# Side-chain substitutions in a minibinder against the antitoxin HigA

A protein surface that mixes oily and polar groups poses two chemical problems at once. A binder must cover the nonpolar parts closely, while leaving each polar group either a partner or access to water. The largely helical site considered here, on a bacterial HigA family addiction module antidote protein, is such a surface, with leucines and aromatic rings lying among threonines and charged side chains.

Target sequence: MQPLGITANGLSRELRVPVTRISEIVKGRRAITADTALRLGRYFGNTPQFWMNLQTSYELEMTERQSKTEIERYIHPRKAA

Starting minibinder, 72 residues: SEKIEKFFLSFLDLAVTEGPNLKRFLKRQIRKKGIKSSVKFLKKEFPGMPKLVKSMEKFMKKIMKEDDDDDQ

Co-folded model of the target and the binder:
């Protein structure tokens, strides 16, 4: 089993960011910002949009789990034509 | 290329091990899209890295095959 510190430490070095940024993102306690997404895209060779979309989808899911019932209670869809 | 692929897969393994909310989120995304569609998306996103995409497909099948009890 790989310790969290080795992988987070290695990635933080490659991205030139504090190791705590990486560990908190992995644990779901910190959002992937545009700055982090750009660094990840540069390092892994994929688009920064991939990382931003992942973050956006995660935020929507977590917010939905917490607030969906309240939102549906108070906010009503506009009637389709 | 091989070092980057190994590092990415280690990052994914660590994330699902240490991030149970992230593991549930990933399973839900894979469930919504399907493994076949997810592989197609990854091939497009990571061009020229077929070993990485194949390893990610194996990873996705592994986490979906595990009996996780919920998405919460």
């Amino acid at each position: 089993m790989q310790p969290l510190g080795i992988t987070a430490n290695g990635l933080s070095r490659e991205l030139r960011v504090p190791v705590t940024r990486i560990s908190e993102i992995v644990k779901g306690r910190r959002a992937i910002t545009a700055d982090t997404a750009l660094r990840l895209g540069r390092y892994f060779g994929n688009t920064p949009q991939f990382w931003m979309n992942l973050q956006t989808s995660y935020e929507l899911e977590m917010t939905e789990r917490q607030s969906k019932t309240e939102i549906e209670r108070y906010i009503h869809p506009r009637k389709a034509a | 290329s091989e070092k980057i692929e190994k590092f990415f897969l280690s990052f994914l393994d660590l994330a699902v091990t240490e991030g149970p909310n992230l593991k549930r989120f990933l399973k839900r995304q894979i469930r919504k899209k399907g493994i076949k569609s997810s592989v197609k998306f990854l091939k497009k996103e990571f061009p020229g890295m077929p070993k990485l995409v194949k390893s990610m497909e194996k990873f996705m099948k592994k986490i979906m095959k595990e009996d996780d009890d919920d998405d919460q």

All structures and binding effects described here are computed, not measured. Each variant is made from the best design so far and compared with it, and every substitution is in the binder.

## F11→W

Per the model, F11→W probably leaves recognition of the target about the same. Tryptophan puts a larger ring system and a hydrogen-bond donor into helix 1. Neither the starting design nor the variant has a reliably predicted binding position, so there are no contacts to compare. F11 stays.

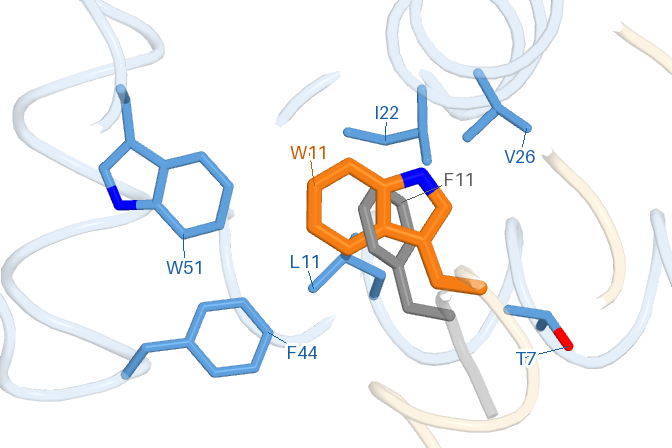
F11→W, with the old side chain gray, the new one orange and target residues, including L11, V26 and W51, blue. Throughout, dashed lines are the polar contacts of just the one model drawn; a bond that most other predictions lack is treated as absent in the text.

## N21→M

Versus the best design so far, the N21→M variant is predicted to bind about equally well. A polar amide in helix 2 becomes a flexible, nonpolar side chain, but where the binder sits on the target remains uncertain. The substitution is not kept.

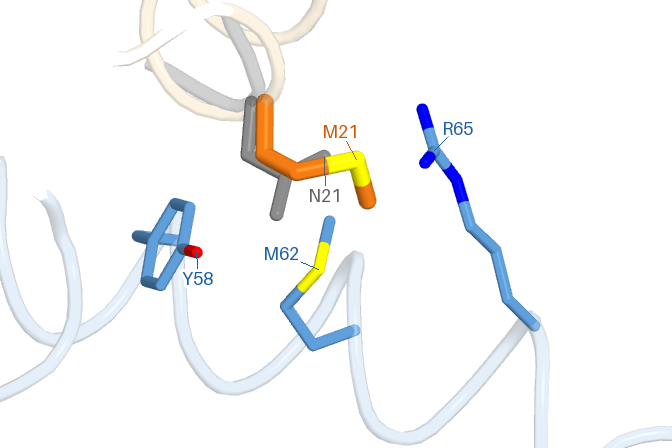
N21→M with target residues Y58, M62 and R65.

## L42→M

If L42→M is made, predicted binding is essentially untouched. This is a conservative exchange in helix 3, between hydrophobic residues of similar size, and the complex is poorly defined with either. L42 is retained.

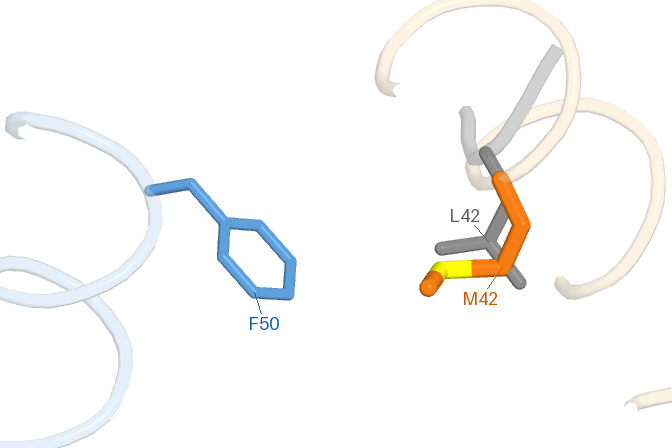
L42→M with target residue F50.

## L22→E

The predicted consequence of L22→E is weakened binding. Glutamate brings a negative charge to a hydrophobic position in helix 2, which could be costly if that position is buried. Without a dependable model of either complex, this is only a guess. The starting design remains the best so far.

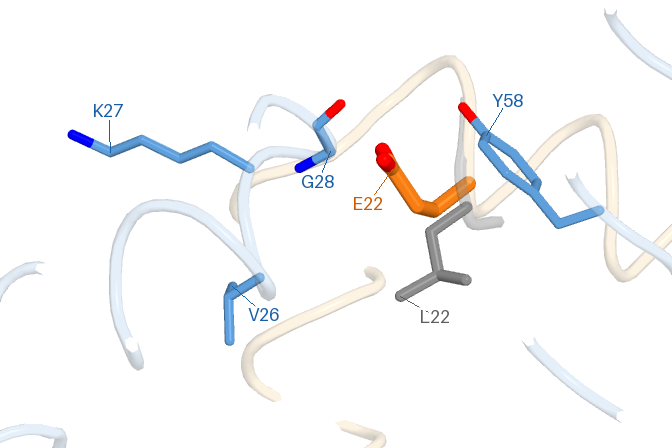
L22→E with target residues V26, K27, G28 and Y58.

## F7→M

In the F7→M variant, the modelled interaction with the target is greatly strengthened. The binder now takes up a well-defined position, with M7 of helix 1 resting against target G10, L11, Y43 and F44.

Glycine has no side chain, so it can leave a shallow hollow among bulky neighbours. Unbranched, flexible methionine plausibly follows that contour better than a rigid phenyl ring, although there are no trustworthy F7 contacts for comparison. M7 is carried forward.

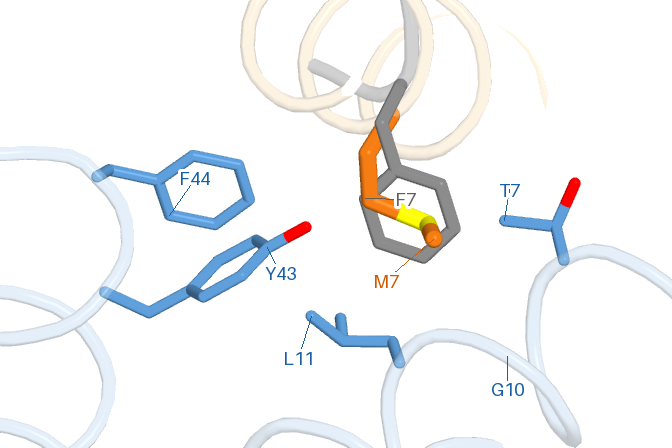
F7→M with target residues G10, L11, Y43 and F44.

## F25→I + F46→L

With F25→I + F46→L, the modelled complex seems far more loosely bound. Beforehand, binder F25 in helix 2 lies across target L54, S57, Y58 and E61, while binder F46, in a loop, leans on target N46. Afterwards, the binder can no longer be placed with confidence.

Both replacements are hydrophobic, so the loss may reflect a need for broad, flat rings. The two arrive together, however, and neither can be blamed alone. Both phenylalanines stay.

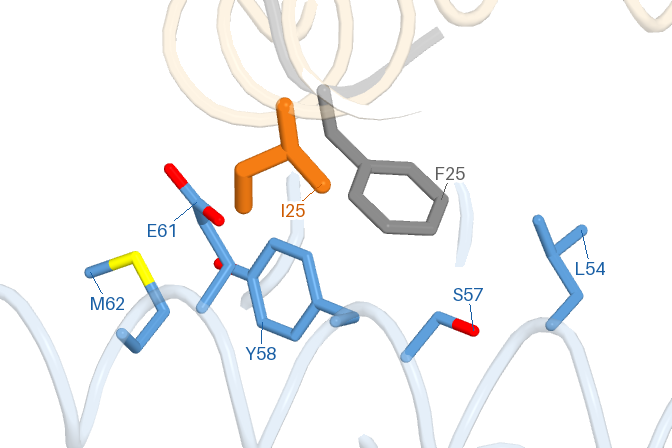
F25→I with target residues L54, S57, Y58 and E61.

## E45→R

Per the model, E45→R probably impairs recognition of the target severely. Binder E45, in helix 3, forms a hydrogen bond with target T47 and lies against target F50, whereas the variant has no clear binding geometry.

Glutamate accepts hydrogen bonds, while arginine donates them, is longer and carries the opposite charge. It likely cannot reproduce the link to target T47. E45 is kept.

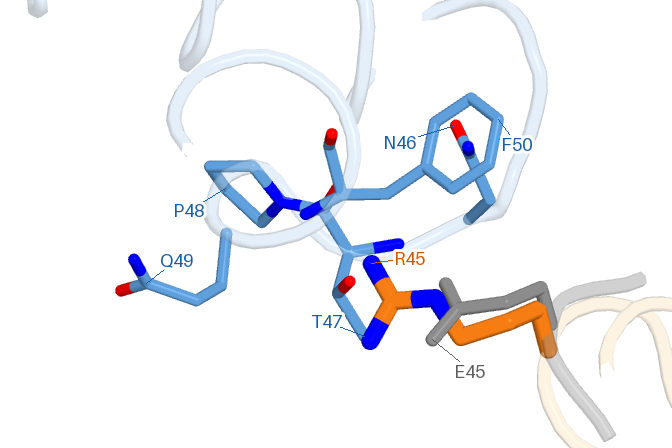
E45→R, with the variant overlaid on the earlier design's pose, near target residues N46, T47 and F50.

## F46→Y

Versus the best design so far, the F46→Y variant is predicted to be much the weaker binder. Tyrosine adds only a hydroxyl to the ring that meets target N46, yet the binder's placement becomes unreliable.

The hydroxyl may lack room or a hydrogen-bond partner. Together with the earlier variant containing leucine here, this suggests a narrow preference for phenylalanine, though only tyrosine has been tested alone. F46 remains.

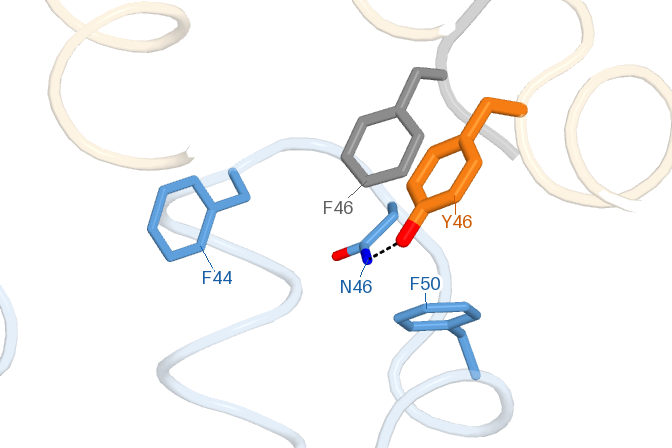
F46→Y with target residues F44, N46 and F50.

## E18→D

If E18→D is made, binding is expected to be compromised. Binder E18 in helix 1 contacts target L4, and the shorter aspartate keeps that contact while also touching target K27.

These contacts do not explain the decline. One possibility is that aspartate, a poorer helix former than glutamate, unsettles the end of the helix. E18 stays.

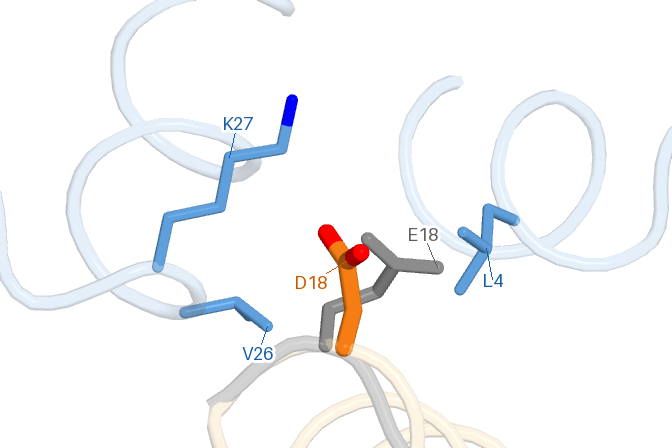
E18→D with target residues L4, V26 and K27.

## A15→I

The computed consequence of A15→I is strengthened binding. Alanine in helix 1 only grazes target V26, whereas isoleucine reaches far enough to pack against it. The larger side chain probably fills a gap and shields the valine's nonpolar surface from water. I15 joins M7 in the best design so far.

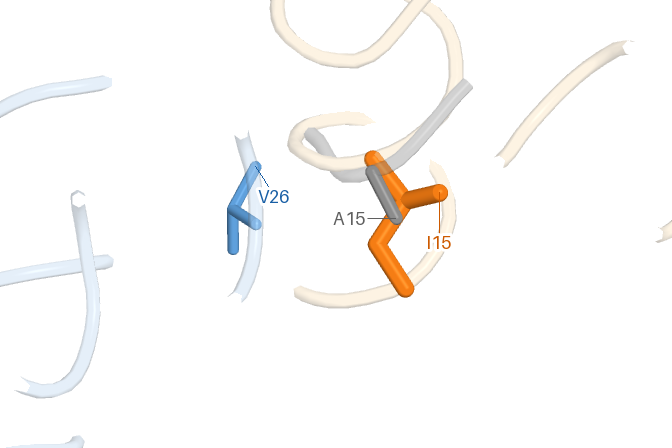
A15→I with target residue V26.

## Q72→L

In the Q72→L variant, the predicted interaction with the target is preserved. This is the binder's last residue, at the tip of an acidic tail, and neither side chain makes lasting contact with the target. Added hydrophobicity presumably gains little where it has nothing to cover. Q72 is retained.

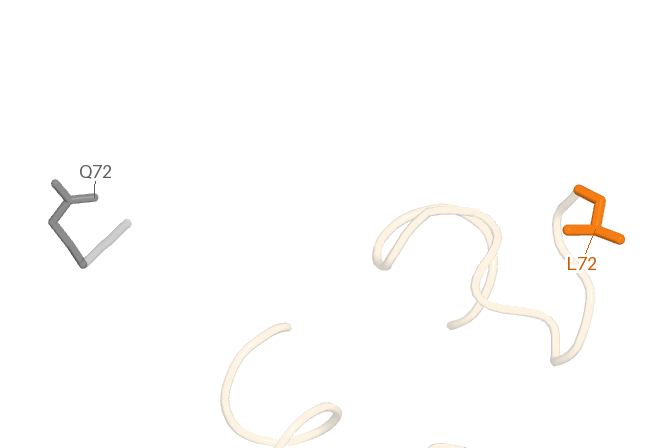
Q72→L, with the old binder overlaid on the new pose and no target residue near enough to draw.

## L14→F

With L14→F, the predicted complex seems more loosely bound. Binder L14 in helix 1 sits against target L4, T7, A8 and V26. Phenylalanine keeps these neighbours and also reaches target S23.

Touching more of the target does not guarantee a better fit. The bulky ring may crowd this spot, although the contacts alone do not show that. The substitution is discarded.

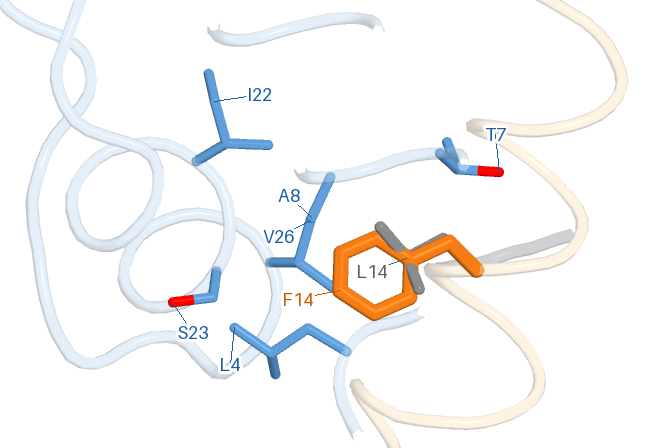
L14→F with target residues L4, T7, A8, S23 and V26.

## N21→D + Q29→S

Per the model, N21→D + Q29→S probably leaves recognition of the target intact. Both positions are in helix 2. Aspartate has nearly the shape of asparagine and keeps the contacts with target Y58 and M62. Serine gives up the marginal contact between binder Q29 and target E61.

Each change may be harmless, or their effects may cancel. Neither is carried forward.

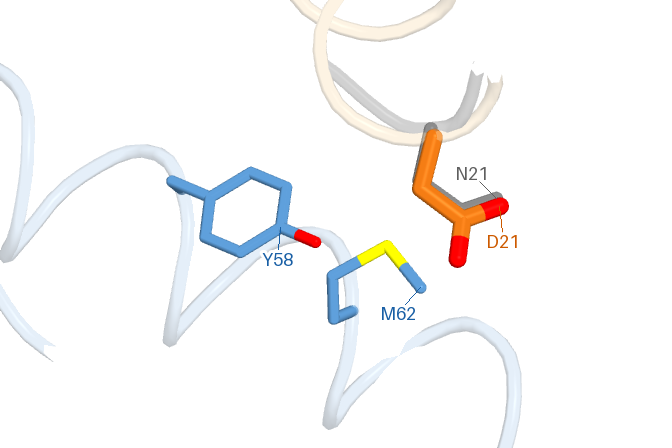
N21→D with target residues Y58 and M62.

## L14→D + L22→A

Versus the best design so far, the L14→D + L22→A variant is predicted to be the stronger binder. Binder D14 loses leucine's contact with target A8, still meets target L4 and V26, and now forms a hydrogen bond with target T7. Binder L22 packs against target V26 and Y58, whereas its replacement, A22, only brushes the tyrosine. Elsewhere, binder E18 gains contact with target V26, and binder E45 gains a hydrogen bond to the backbone of target T47.

Aspartate may help by pairing with the threonine hydroxyl, and alanine may give the helices room to settle. Alanine also avoids the charge of the earlier, unfavorable L22→E. Neither substitution is tested alone, so the credit cannot be divided. Both are kept.

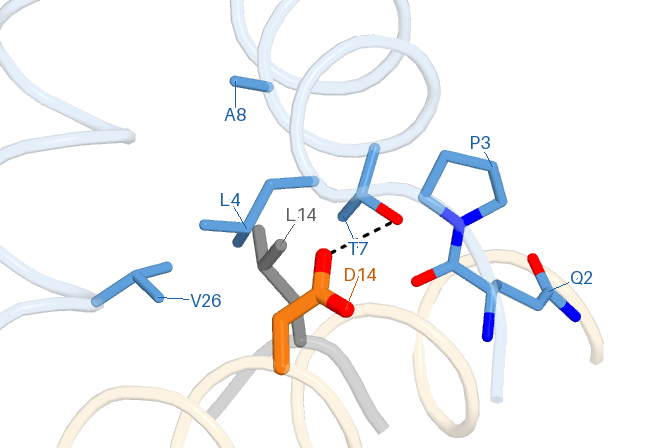
L14→D with target residues L4, T7, A8 and V26.

## N21→V

If N21→V is made, binding is predicted to suffer. Binder N21 touches target Y58 and M62, but valine retains only the methionine contact.

Aspartate at this position keeps both, which suggests that shape matters more than charge. Valine branches right beside the backbone and may be unable to reach the tyrosine. The neutral result for methionine says little, since that complex is poorly defined. N21 stays.

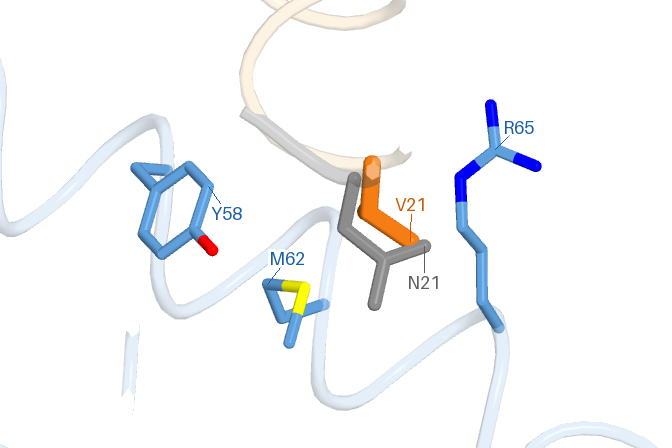
N21→V with target residues Y58, M62 and R65.

## G19→N

The modelled consequence of G19→N is strengthened binding. Glycine, in the loop between helices 1 and 2, makes only glancing contact with target V26. Asparagine instead lies against target K27 and forms a hydrogen bond with target Y58.

Asparagine tolerates many of the backbone angles that glycine adopts in turns, so it may preserve the loop while giving the tyrosine a polar partner. N19 is kept.

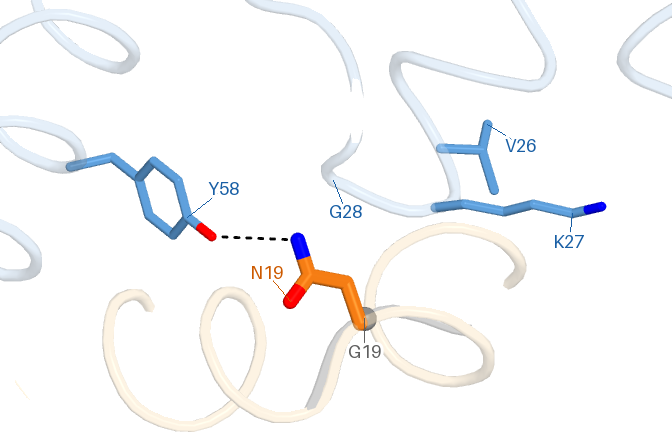
G19→N with target residues V26, K27, G28 and Y58.

## The final design

The best design overall carries F7→M + L14→D + A15→I + G19→N + L22→A. It is predicted to bind far better than the starting design, and its interface is modelled with confidence.

Final sequence: SEKIEKMFLSFLDDIVTENPNAKRFLKRQIRKKGIKSSVKFLKKEFPGMPKLVKSMEKFMKKIMKEDDDDDQ

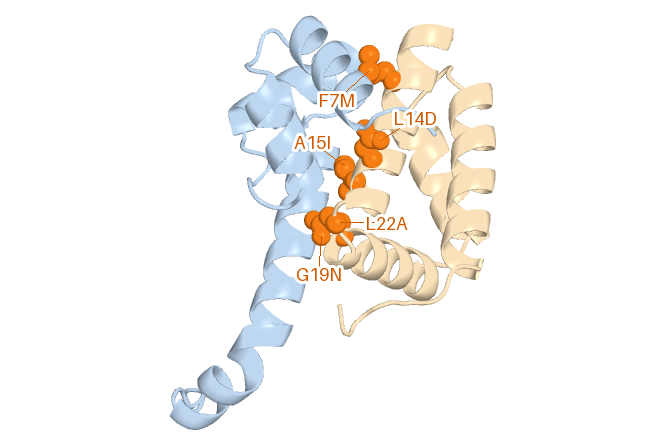
The whole final complex, with the target pale blue, the binder pale orange and the side chains that differ from the start as orange spheres.

## What this target wants from a binder

The predictions favor a hydrophobic face on helix 1. Binder I4, M7, F8 and F11 cover the patch formed by target L11, Y43, F44 and W51, and binder I15 covers target V26. Flexible methionine at position 7 and a larger aliphatic side chain at 15 have direct support from single substitutions. Beyond this helix, the modelled interface uses phenylalanines at binder positions 25, 41 and 46, against target Y58, F50 and N46 respectively.

Around that core, the predictions favor polar side chains with specific partners: binder D14 with target T7, binder N19 with target Y58, and binder E45 with target T47. D14 is supported only in combination with a small residue, alanine, at 22. Glutamate is preferred to aspartate at binder position 18, and an asparagine-like shape suits 21. Binder K3 also forms a modelled salt bridge with target E14, though no variant tests it.

In the binder, the predictions argue against arginine at 45, tyrosine at 46, and replacing the rings at 25 and 46 together. Less strongly, they disfavor phenylalanine at 14, valine at 21 and glutamate at 22. Extra bulk or hydrophobicity appears useful only where the target offers a matching surface and room to reach it.